Mutations in a nanobody designed against thymidylate kinase

The target is bacterial thymidylate kinase: MFITFEGIEGSGKTTQAKLLHEWLIDNGYEVILTREPGGTPAAEEIRKFILSDREEPFPEIAELMLYMAARSFHVQNLIKPALNSGTIVISDRFSDATLAYQGYGRGLSLKDISHLNSLATEGLKPDITFLIDVPVEIGMLRIEGREHDRIEKETLIFHEKVRKGYLQIASENPERIVVIDGTKRTEEIFEEIRKNIERRLKNGI

The starting nanobody, numbered sequentially along its chain, is: QVQLQESGGGLVQAGGSLRLSCAASGSLFNANYTGWYRQAPGKQREFVAISHDGRTLYAGSVKGRFTISRDNAKNTVYLQMNSLEPEDTAVYYCNVGKNRVVYWGQGTQVTVSA

Predicted complex (target, then binder):
């Protein structure tokens, strides 16, 4: 089973991914928690490159290609091997994030991104995606007072486009993407996620 | 279901203060967040303030001058506006979020004269 978590910064997706990982371990499952960009030594180096501030302008196409390179390392060297051994994989972000951020956020071609995703993932798709949805202002509130990376420093308008992009992607994939109200209490959000995963495990995934 | 009605707007001199109220039907106890937005003539609605989980965020243009608060016993959200400027002239809307639904008030006019 391949499970992904998506959402804007401050949505609570990382907290929920950790809670689900712990719950699955406590219930006797083989499970790994990973993230994108990242999850392998090379992909973590690419992550650091993507998120760091530079004097040199960061071309949007270069940003896109680096996300795809990181994803190729992650899929080939971690995700696919783990799934083939019967391990449950939880990823904090995956291919939907690139459609949301580079597509809807930056205005890059959704068709080109979809093609690149197909190459980088070798056709791998999540069995289920939890979109933890919050208003941008709530996301901003939750990350206030910490150092921000290059993506988090983008304008309010950019983050509004990303959020709307995620909701559009979810509307196009209702069988795979479960939209969850990220403004609820952490425990309430986790209860919804846990119940969904329990149903899927009961039904033979 | 929550219904919202703003009040407390009006005409005020620059440097003055107003307190906006947003009366809600139903219980704000179950609201996930509350907020204030404003819209000047010919402009898009813009963020003013939001409250969620005991924390607050303000737009840079109002930070230090405006305070969001609420009284759950009265089912009312407040916006205290101090040191008002002509640029604060707008229709002010409150909102609440509950169960992935956003509820909006009808707005109250605030006019700040020079």
């Amino acid at each position: 089973m391949f499970i992904t978590f998506e959402g804007i910064e401050g949505s609570g997706k990382t907290t929920q991914a950790k809670l689900l990982h712990e719950w699955l371990i406590d219930n006797g499952y083989e499970v790994i928690l990973t993230r994108e960009p990242g999850g392998t030594p090379a992909a973590e180096e690419i992550r650091k490159f993507i998120l760091s501030d530079r004097e040199e302008p960061f071309p949007e196409i270069a940003e896109l290609m680096l996300y795809m390179a990181a994803r190729s390392f992650h899929v080939q060297n971690l995700i696919k091997p783990a799934l083939n051994s019967g391990t449950i994989v939880i990823s904090d972000r995956f291919s939907d994030a690139t459609l949301a951020y580079q597509g809807y956020g930056r205005g890059l071609s959704l068709k080109d991104i979809s093609h690149l995703n197909s190459l980088a993932t070798e056709g791998l798709k999540p069995d289920i995606t939890f979109l933890i949805d919050v208003p941008v202002e709530i996301g901003m509130l939750r990350i206030e007072g910490r150092e921000h990376d290059r993506i988090e420093k983008e304008t309010l308008i950019f983050h509004e486009k990303v959020r709307k992009g995620y909701l559009q992607i979810a509307s196009e994939n209702p069988e795979r993407i479960v939209v969850i109200d990220g403004t609820k209490r952490t425990e309430e959000i986790f209860e919804e996620i846990r119940k969904n995963i329990e149903r899927r495990l009961k039904n033979g995934i | 279901q929550v219904q919202l009605q703003e009040s407390g707007g009006g005409l005020v001199q620059a440097g003055g203060s107003l307190r906006l109220s947003c009366a809600a039907s139903g219980s704000l106890f179950n609201a996930n967040y509350t907020g204030w937005y404003r819209q000047a003539p010919g402009k898009q609605r813009e963020f003013v303030a939001i409250s969620h989980d005991g924390r607050t965020l303000y737009a840079g243009s109002v930070k230090g001058r405006f305070t969001i608060s609420r009284d759950n016993a009265k089912n009312t959200v407040y916006l205290q506006m101090n040191s008002l400027e002509p640029e604060d002239t707008a229709v002010y809307y409150c909102n609440v979020g509950k169960n992935r639904v956003v509820y909006w008030g009808q707005g109250t006019q605030v006019t700040v004269s020079a």

All structures here are computed, and the effect of each mutation is deduced from a prediction of the interface rather than measured.

The variant p.Thr56Ile/p.Asn99Met is predicted to bind much worse than the starting design, which serves as the reference. Binder Thr56 in CDR2 only grazes target Leu141 and Glu144, as Asn99 in CDR3 does target Asp181 and Lys184. With larger, nonpolar residues at both positions, no reliable complex emerges. Such light contacts do not explain so large a loss.

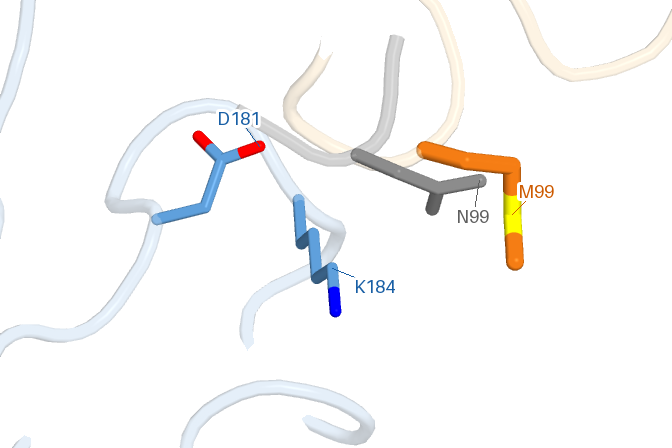
The p.Asn99Met mutation near target Asp181 and Lys184, laid onto the reference pose, with the old side chain gray, the new one orange and target residues blue. The close-ups each come from a single predicted structure, whose polar contacts are dashed; only those that persist from model to model count as bonds in the text.

The predicted effect of p.His52Met/p.Arg55Tyr is strongly negative. In the reference, CDR2 residue His52 rests against target Ile138 and Thr183 and hydrogen-bonds to target Arg142, while binder Arg55 lies against target Leu141 and hydrogen-bonds to its backbone. The variant cannot be placed with confidence. Methionine is a poor substitute for a hydrogen-bonding imidazole and tyrosine is more rigid than arginine, so either could be responsible.

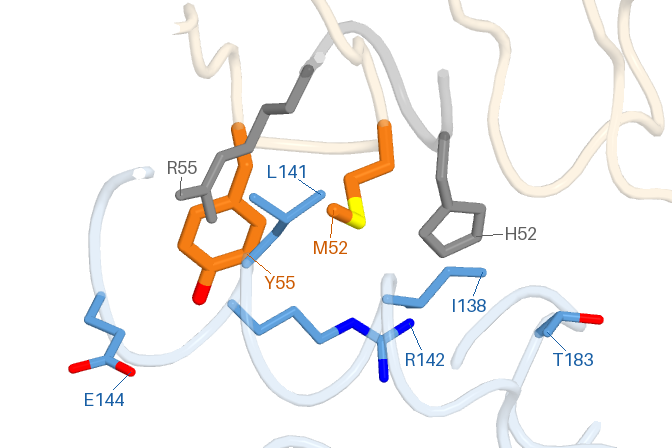
The p.His52Met/p.Arg55Tyr mutations with target Ile138, Leu141, Arg142, Glu144 and Thr183.

The single mutation p.Ile50Phe gives a poorer predicted binder. Ile50 in CDR2 sits against Glu137 and Ile138 on a target helix, and with phenylalanine the binding mode becomes uncertain. Since both residues are hydrophobic, the likely difficulty is shape: an aromatic ring may not fit where the compact, branched side chain does.

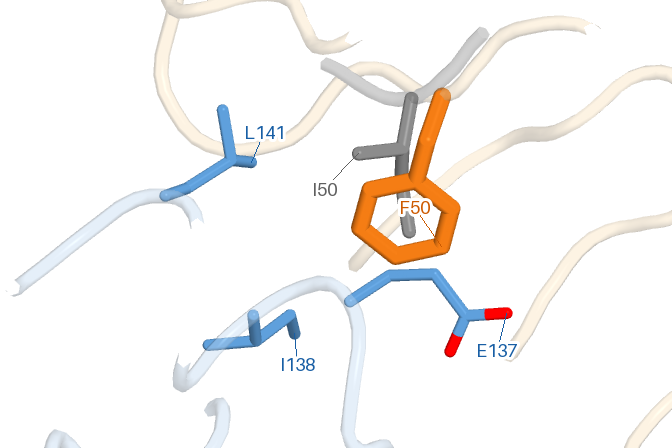
The p.Ile50Phe mutation with target Glu137, Ile138 and Leu141.

With p.Arg55Leu/p.Leu57Arg, the nanobody is predicted to bind far worse. Binder Leu57, also in CDR2, covers Met140 and Leu141 of the same target helix. The exchange puts a charge where that hydrophobic contact was and removes the group with which binder Arg55 bonds to the target backbone. No dependable pose results, and the two costs cannot be separated.

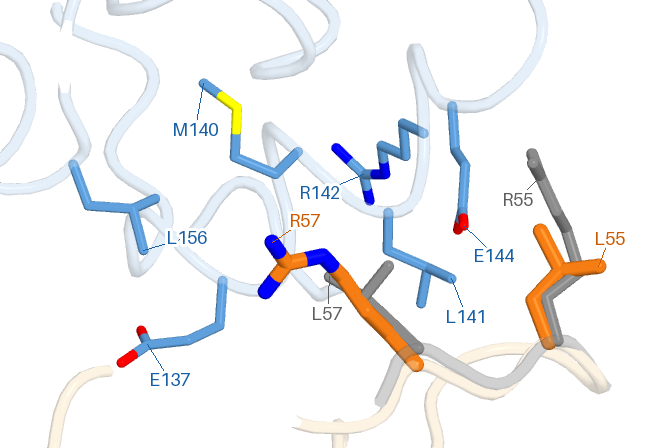
The p.Arg55Leu/p.Leu57Arg mutations with target Glu137, Met140, Leu141, Arg142 and Glu144.

The variant p.Tyr33Leu/p.His52Ile is a much poorer predicted binder. The ring of Tyr33 in CDR1 spans target Pro135, Ile138 and Thr183, sharing the latter two with binder His52. Aliphatic replacements lack these flat surfaces and cannot hydrogen-bond to target Arg142, which may be why no credible complex is found.

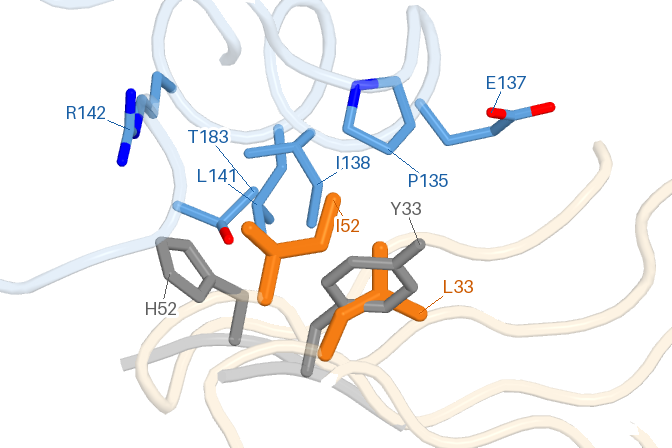
The p.Tyr33Leu/p.His52Ile mutations, laid onto the reference pose, with target Pro135, Ile138, Arg142 and Thr183.

For p.Asn32Leu, the predicted effect is large and negative. Asn32 in CDR1 hydrogen-bonds to target Asp181 and Thr183 and leans on the target's Thr183–Lys184 loop. Leucine is similar in size, but the variant has no well-defined pose, suggesting that this polar patch needs a side chain capable of hydrogen bonding.

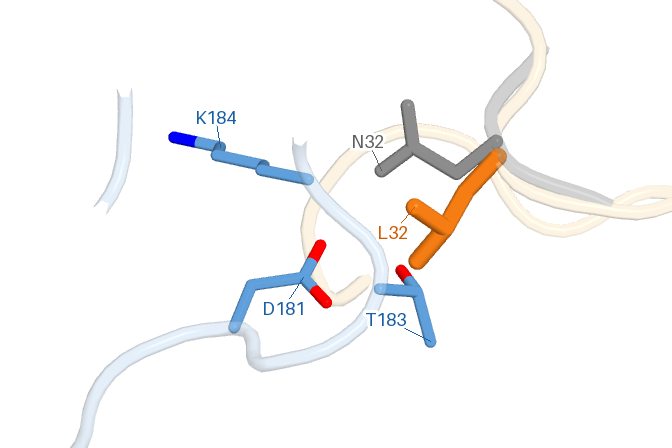
The p.Asn32Leu mutation, laid onto the reference pose, with target Asp181, Thr183 and Lys184.

The pair p.Asn32Gly/p.Arg55Met is predicted to bind worse. Glycine leaves no side chain to meet target Asp181 and Thr183, while methionine keeps a long arm but lacks the charged tip available for bonding to the backbone of target Leu141. The placement is again unreliable, and either loss could contribute.

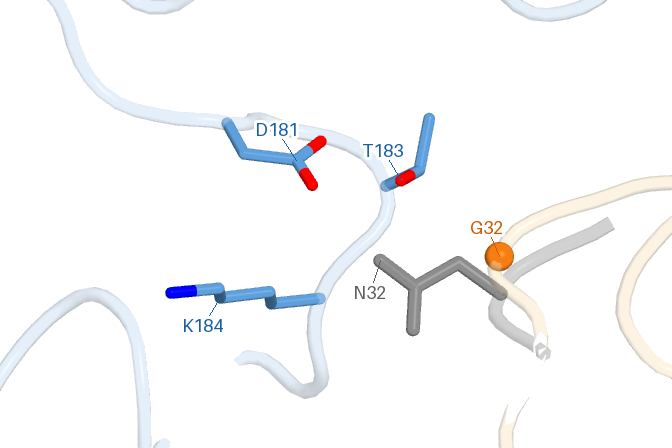
The p.Asn32Gly mutation with target Asp181, Thr183 and Lys184.

The predicted effect of p.Ala31Val/p.Thr56Ser is positive, and this variant becomes the reference. Binder position 31 in CDR1 makes no consistent target contact as either alanine or valine, and Ser56 brushes target Leu141 and Glu144 just as threonine did. The contacts do not account for the gain, and neither mutation can be credited alone.

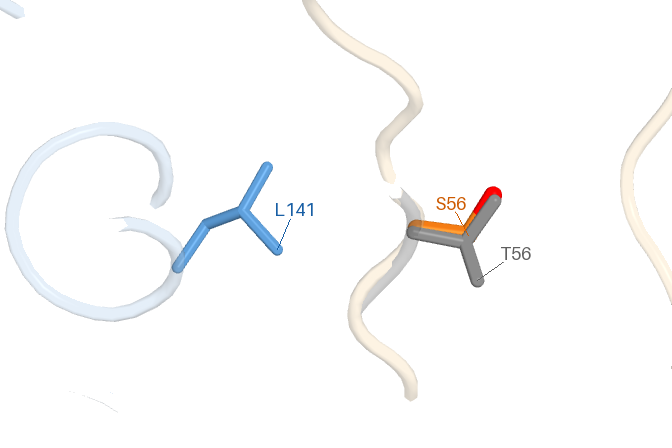
The p.Thr56Ser mutation with target Leu141.

On this background, p.Lys98Leu/p.Arg100Glu is a poorer predicted binder. Binder position 98 in CDR3 has no lasting target contact before or after. Glu100 preserves the arginine's backbone hydrogen bond and packing with target Asp181, and adds packing and a salt bridge with target Lys184. However, it also brings negative charge close to target Glu192, and binder Asn32 loses its bond to target Asp181. These costs may outweigh the new ion pair, although an indirect effect of Leu98 remains possible.

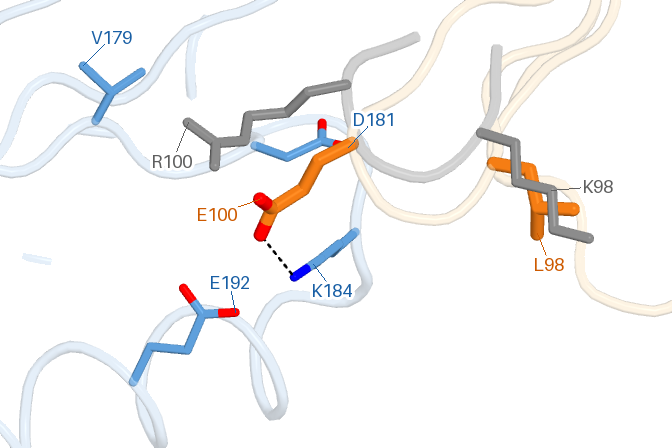
The p.Lys98Leu/p.Arg100Glu mutations with target Val179, Asp181, Lys184 and Glu192.

The variant p.Ser56Gly/p.Leu57Arg is predicted to bind much worse. Glycine may loosen CDR2, and arginine again replaces the leucine that covers target Met140 and Leu141. No trustworthy pose is obtained. Both variants carrying binder Arg57 fare very poorly, consistent with a preference for a nonpolar residue there, although neither isolates it.

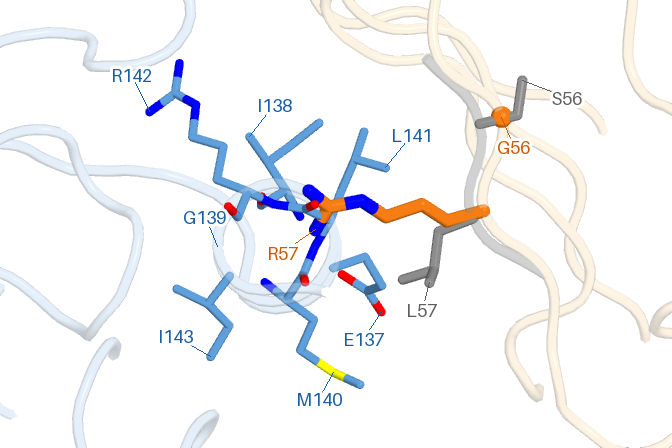
The p.Ser56Gly/p.Leu57Arg mutations, laid onto the reference pose, with target residues Glu137 through Ile143.

For p.Tyr33Asn/p.Ile50Leu, the predicted effect is negative. Binder Asn33 still meets target Ile138 and Thr183 and bonds to the latter's backbone, but loses target Pro135. Binder Leu50 contacts target Leu141 in place of Glu137 and Ile138. As the pose shifts, binder Asn32 gives up its hydrogen bonds to target Asp181 and Thr183 and settles against target Arg185. Binder Asp53 gains a hydrogen bond to target Thr186, and binder Arg100 a salt bridge to target Asp133, but these apparently do not compensate.

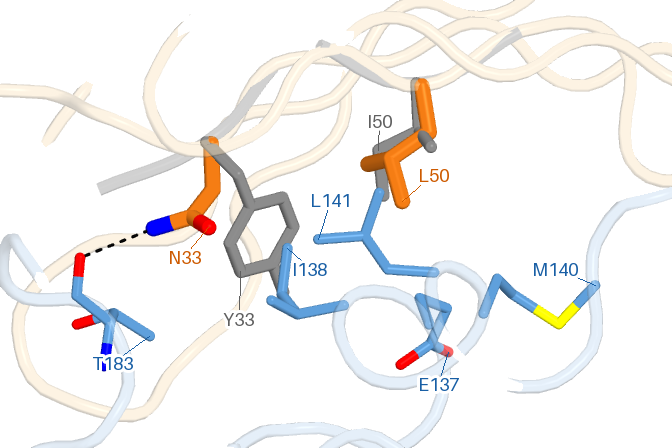
The p.Tyr33Asn/p.Ile50Leu mutations, with the old binder laid onto the new pose, beside target Glu137, Ile138, Met140, Leu141 and Thr183.

The mutation p.Asn32Thr yields a better predicted binder and is carried into the reference. Threonine gives up the hydrogen bond to target Asp181, keeps the one to Thr183, and packs against both Thr183 and Lys184. Binder Arg100 also gains a salt bridge with target Asp133. Taken with the leucine and glycine variants, this suggests that position 32 suits a small polar side chain that can bond to the target loop.

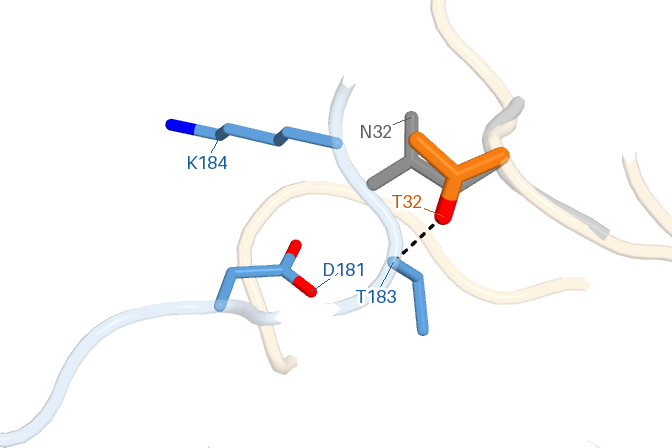
The p.Asn32Thr mutation with target Asp181, Thr183 and Lys184.

The predicted effect of p.Arg100Asn is strongly negative. Binder Asn100 retains the backbone hydrogen bond and packing with target Asp181, but loses the salt bridge to target Asp133 and the contact with target Val179. As with glutamate, keeping the backbone bond is not enough. Arginine's reach and positive charge appear to suit these acidic target strands.

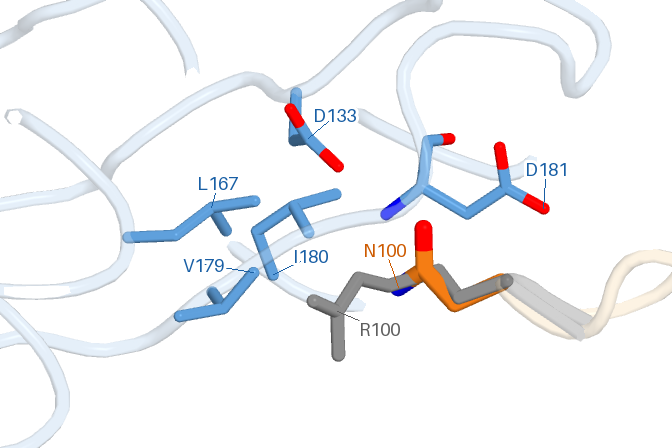
The p.Arg100Asn mutation with target Asp133, Leu167, Val179, Ile180 and Asp181.

With p.Ser56Phe, the nanobody is a far poorer predicted binder. Although binder Ser56 only skims target Leu141 and Glu144, the phenylalanine variant has no reliable pose. A bulky hydrophobic group may crowd the interface edge or disturb CDR2, a reading that also fits the earlier isoleucine variant.

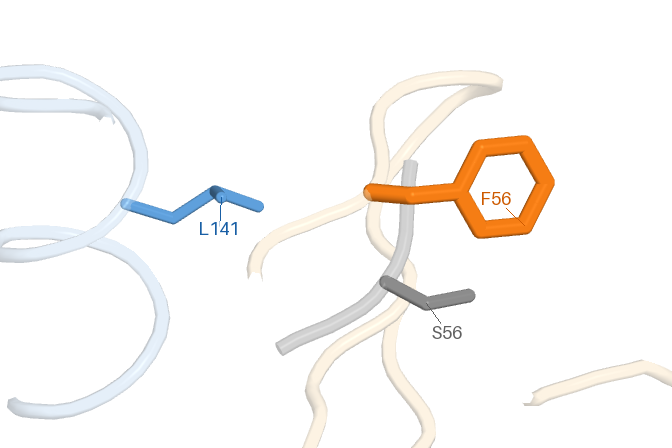
The p.Ser56Phe mutation with target Leu141.

The variant p.Ile50Trp/p.Leu57Met is predicted to bind far worse. In the reference, binder Ile50 meets target Glu137 and Ile138, and binder Leu57 meets target Glu137, Met140 and Leu141. Both replacements are hydrophobic, yet the complex is left unresolved. Tryptophan may be too large, as phenylalanine seemed to be, but methionine could share responsibility.

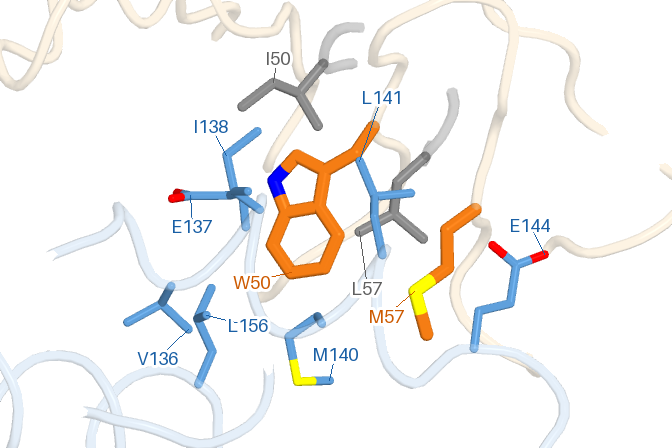
The p.Ile50Trp/p.Leu57Met mutations with target Glu137, Ile138, Met140 and Leu141.

The pair p.Asn30Ser/p.Arg55Lys is predicted to bind better and becomes the reference. Binder position 30 in CDR1 has no persistent target contact with either residue. Binder Lys55 still lies against target Leu141, but lacks the arginine's hydrogen bond to that residue's backbone and its salt bridge with target Glu144. Those bonds are thus dispensable in this variant. The contacts do not explain the improvement, which could arise from either mutation.

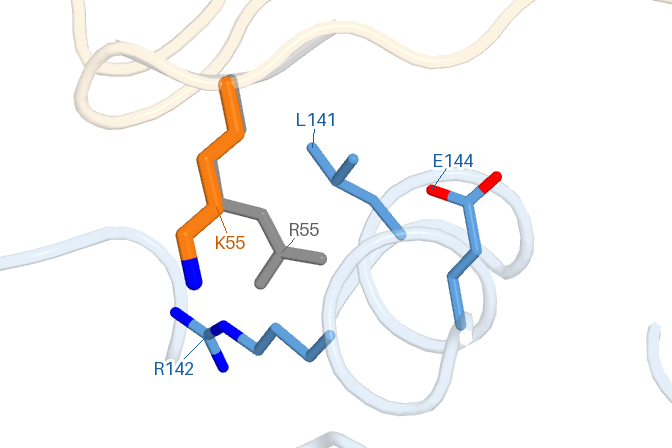
The p.Arg55Lys mutation with target Leu141, Arg142 and Glu144.

The best design overall carries p.Asn30Ser/p.Ala31Val/p.Asn32Thr/p.Arg55Lys/p.Thr56Ser and is a much better predicted binder than the starting nanobody, although confidence in its interface is only moderate. Its sequence is: QVQLQESGGGLVQAGGSLRLSCAASGSLFSVTYTGWYRQAPGKQREFVAISHDGKSLYAGSVKGRFTISRDNAKNTVYLQMNSLEPEDTAVYYCNVGKNRVVYWGQGTQVTVSA

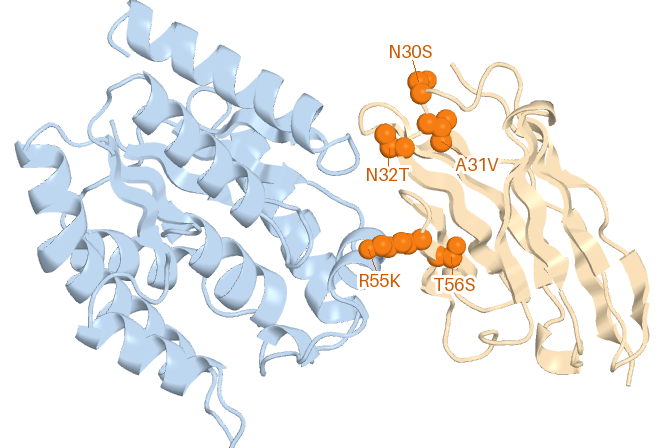
The whole final complex, with the target pale blue, the binder pale orange and side chains that differ from the start as orange spheres.

The predictions favor a binder that fits closely along the target helix from Glu137 to Arg142. On the binder, this means a compact branched residue at Ile50, a nonpolar one at Leu57, a broad ring at Tyr33 and a hydrogen-bonding ring at His52. Framework Phe47 rests against target Glu137, and framework Tyr37 hydrogen-bonds to it in the final model. Binder position 55 appears to suit a long, positively charged side chain beside target Leu141. Support for positions 33, 52, 55 and 57 comes only from paired mutations.

At the neighboring polar surface, the predictions favor a small hydrogen-bonding residue at binder position 32, with threonine the best tried against target Thr183 and Lys184. They also favor binder Arg100, which reaches target Asp133, Val179 and Asp181, while binder Asn99 contributes a hydrogen bond to target Lys184. They argue against aromatic bulk at binder positions 50 and 56, leucine at 32, a shorter neutral or acidic residue at 100, and probably arginine at 57. Every predicted gain comes from modest substitutions that leave the central hydrophobic residues in place.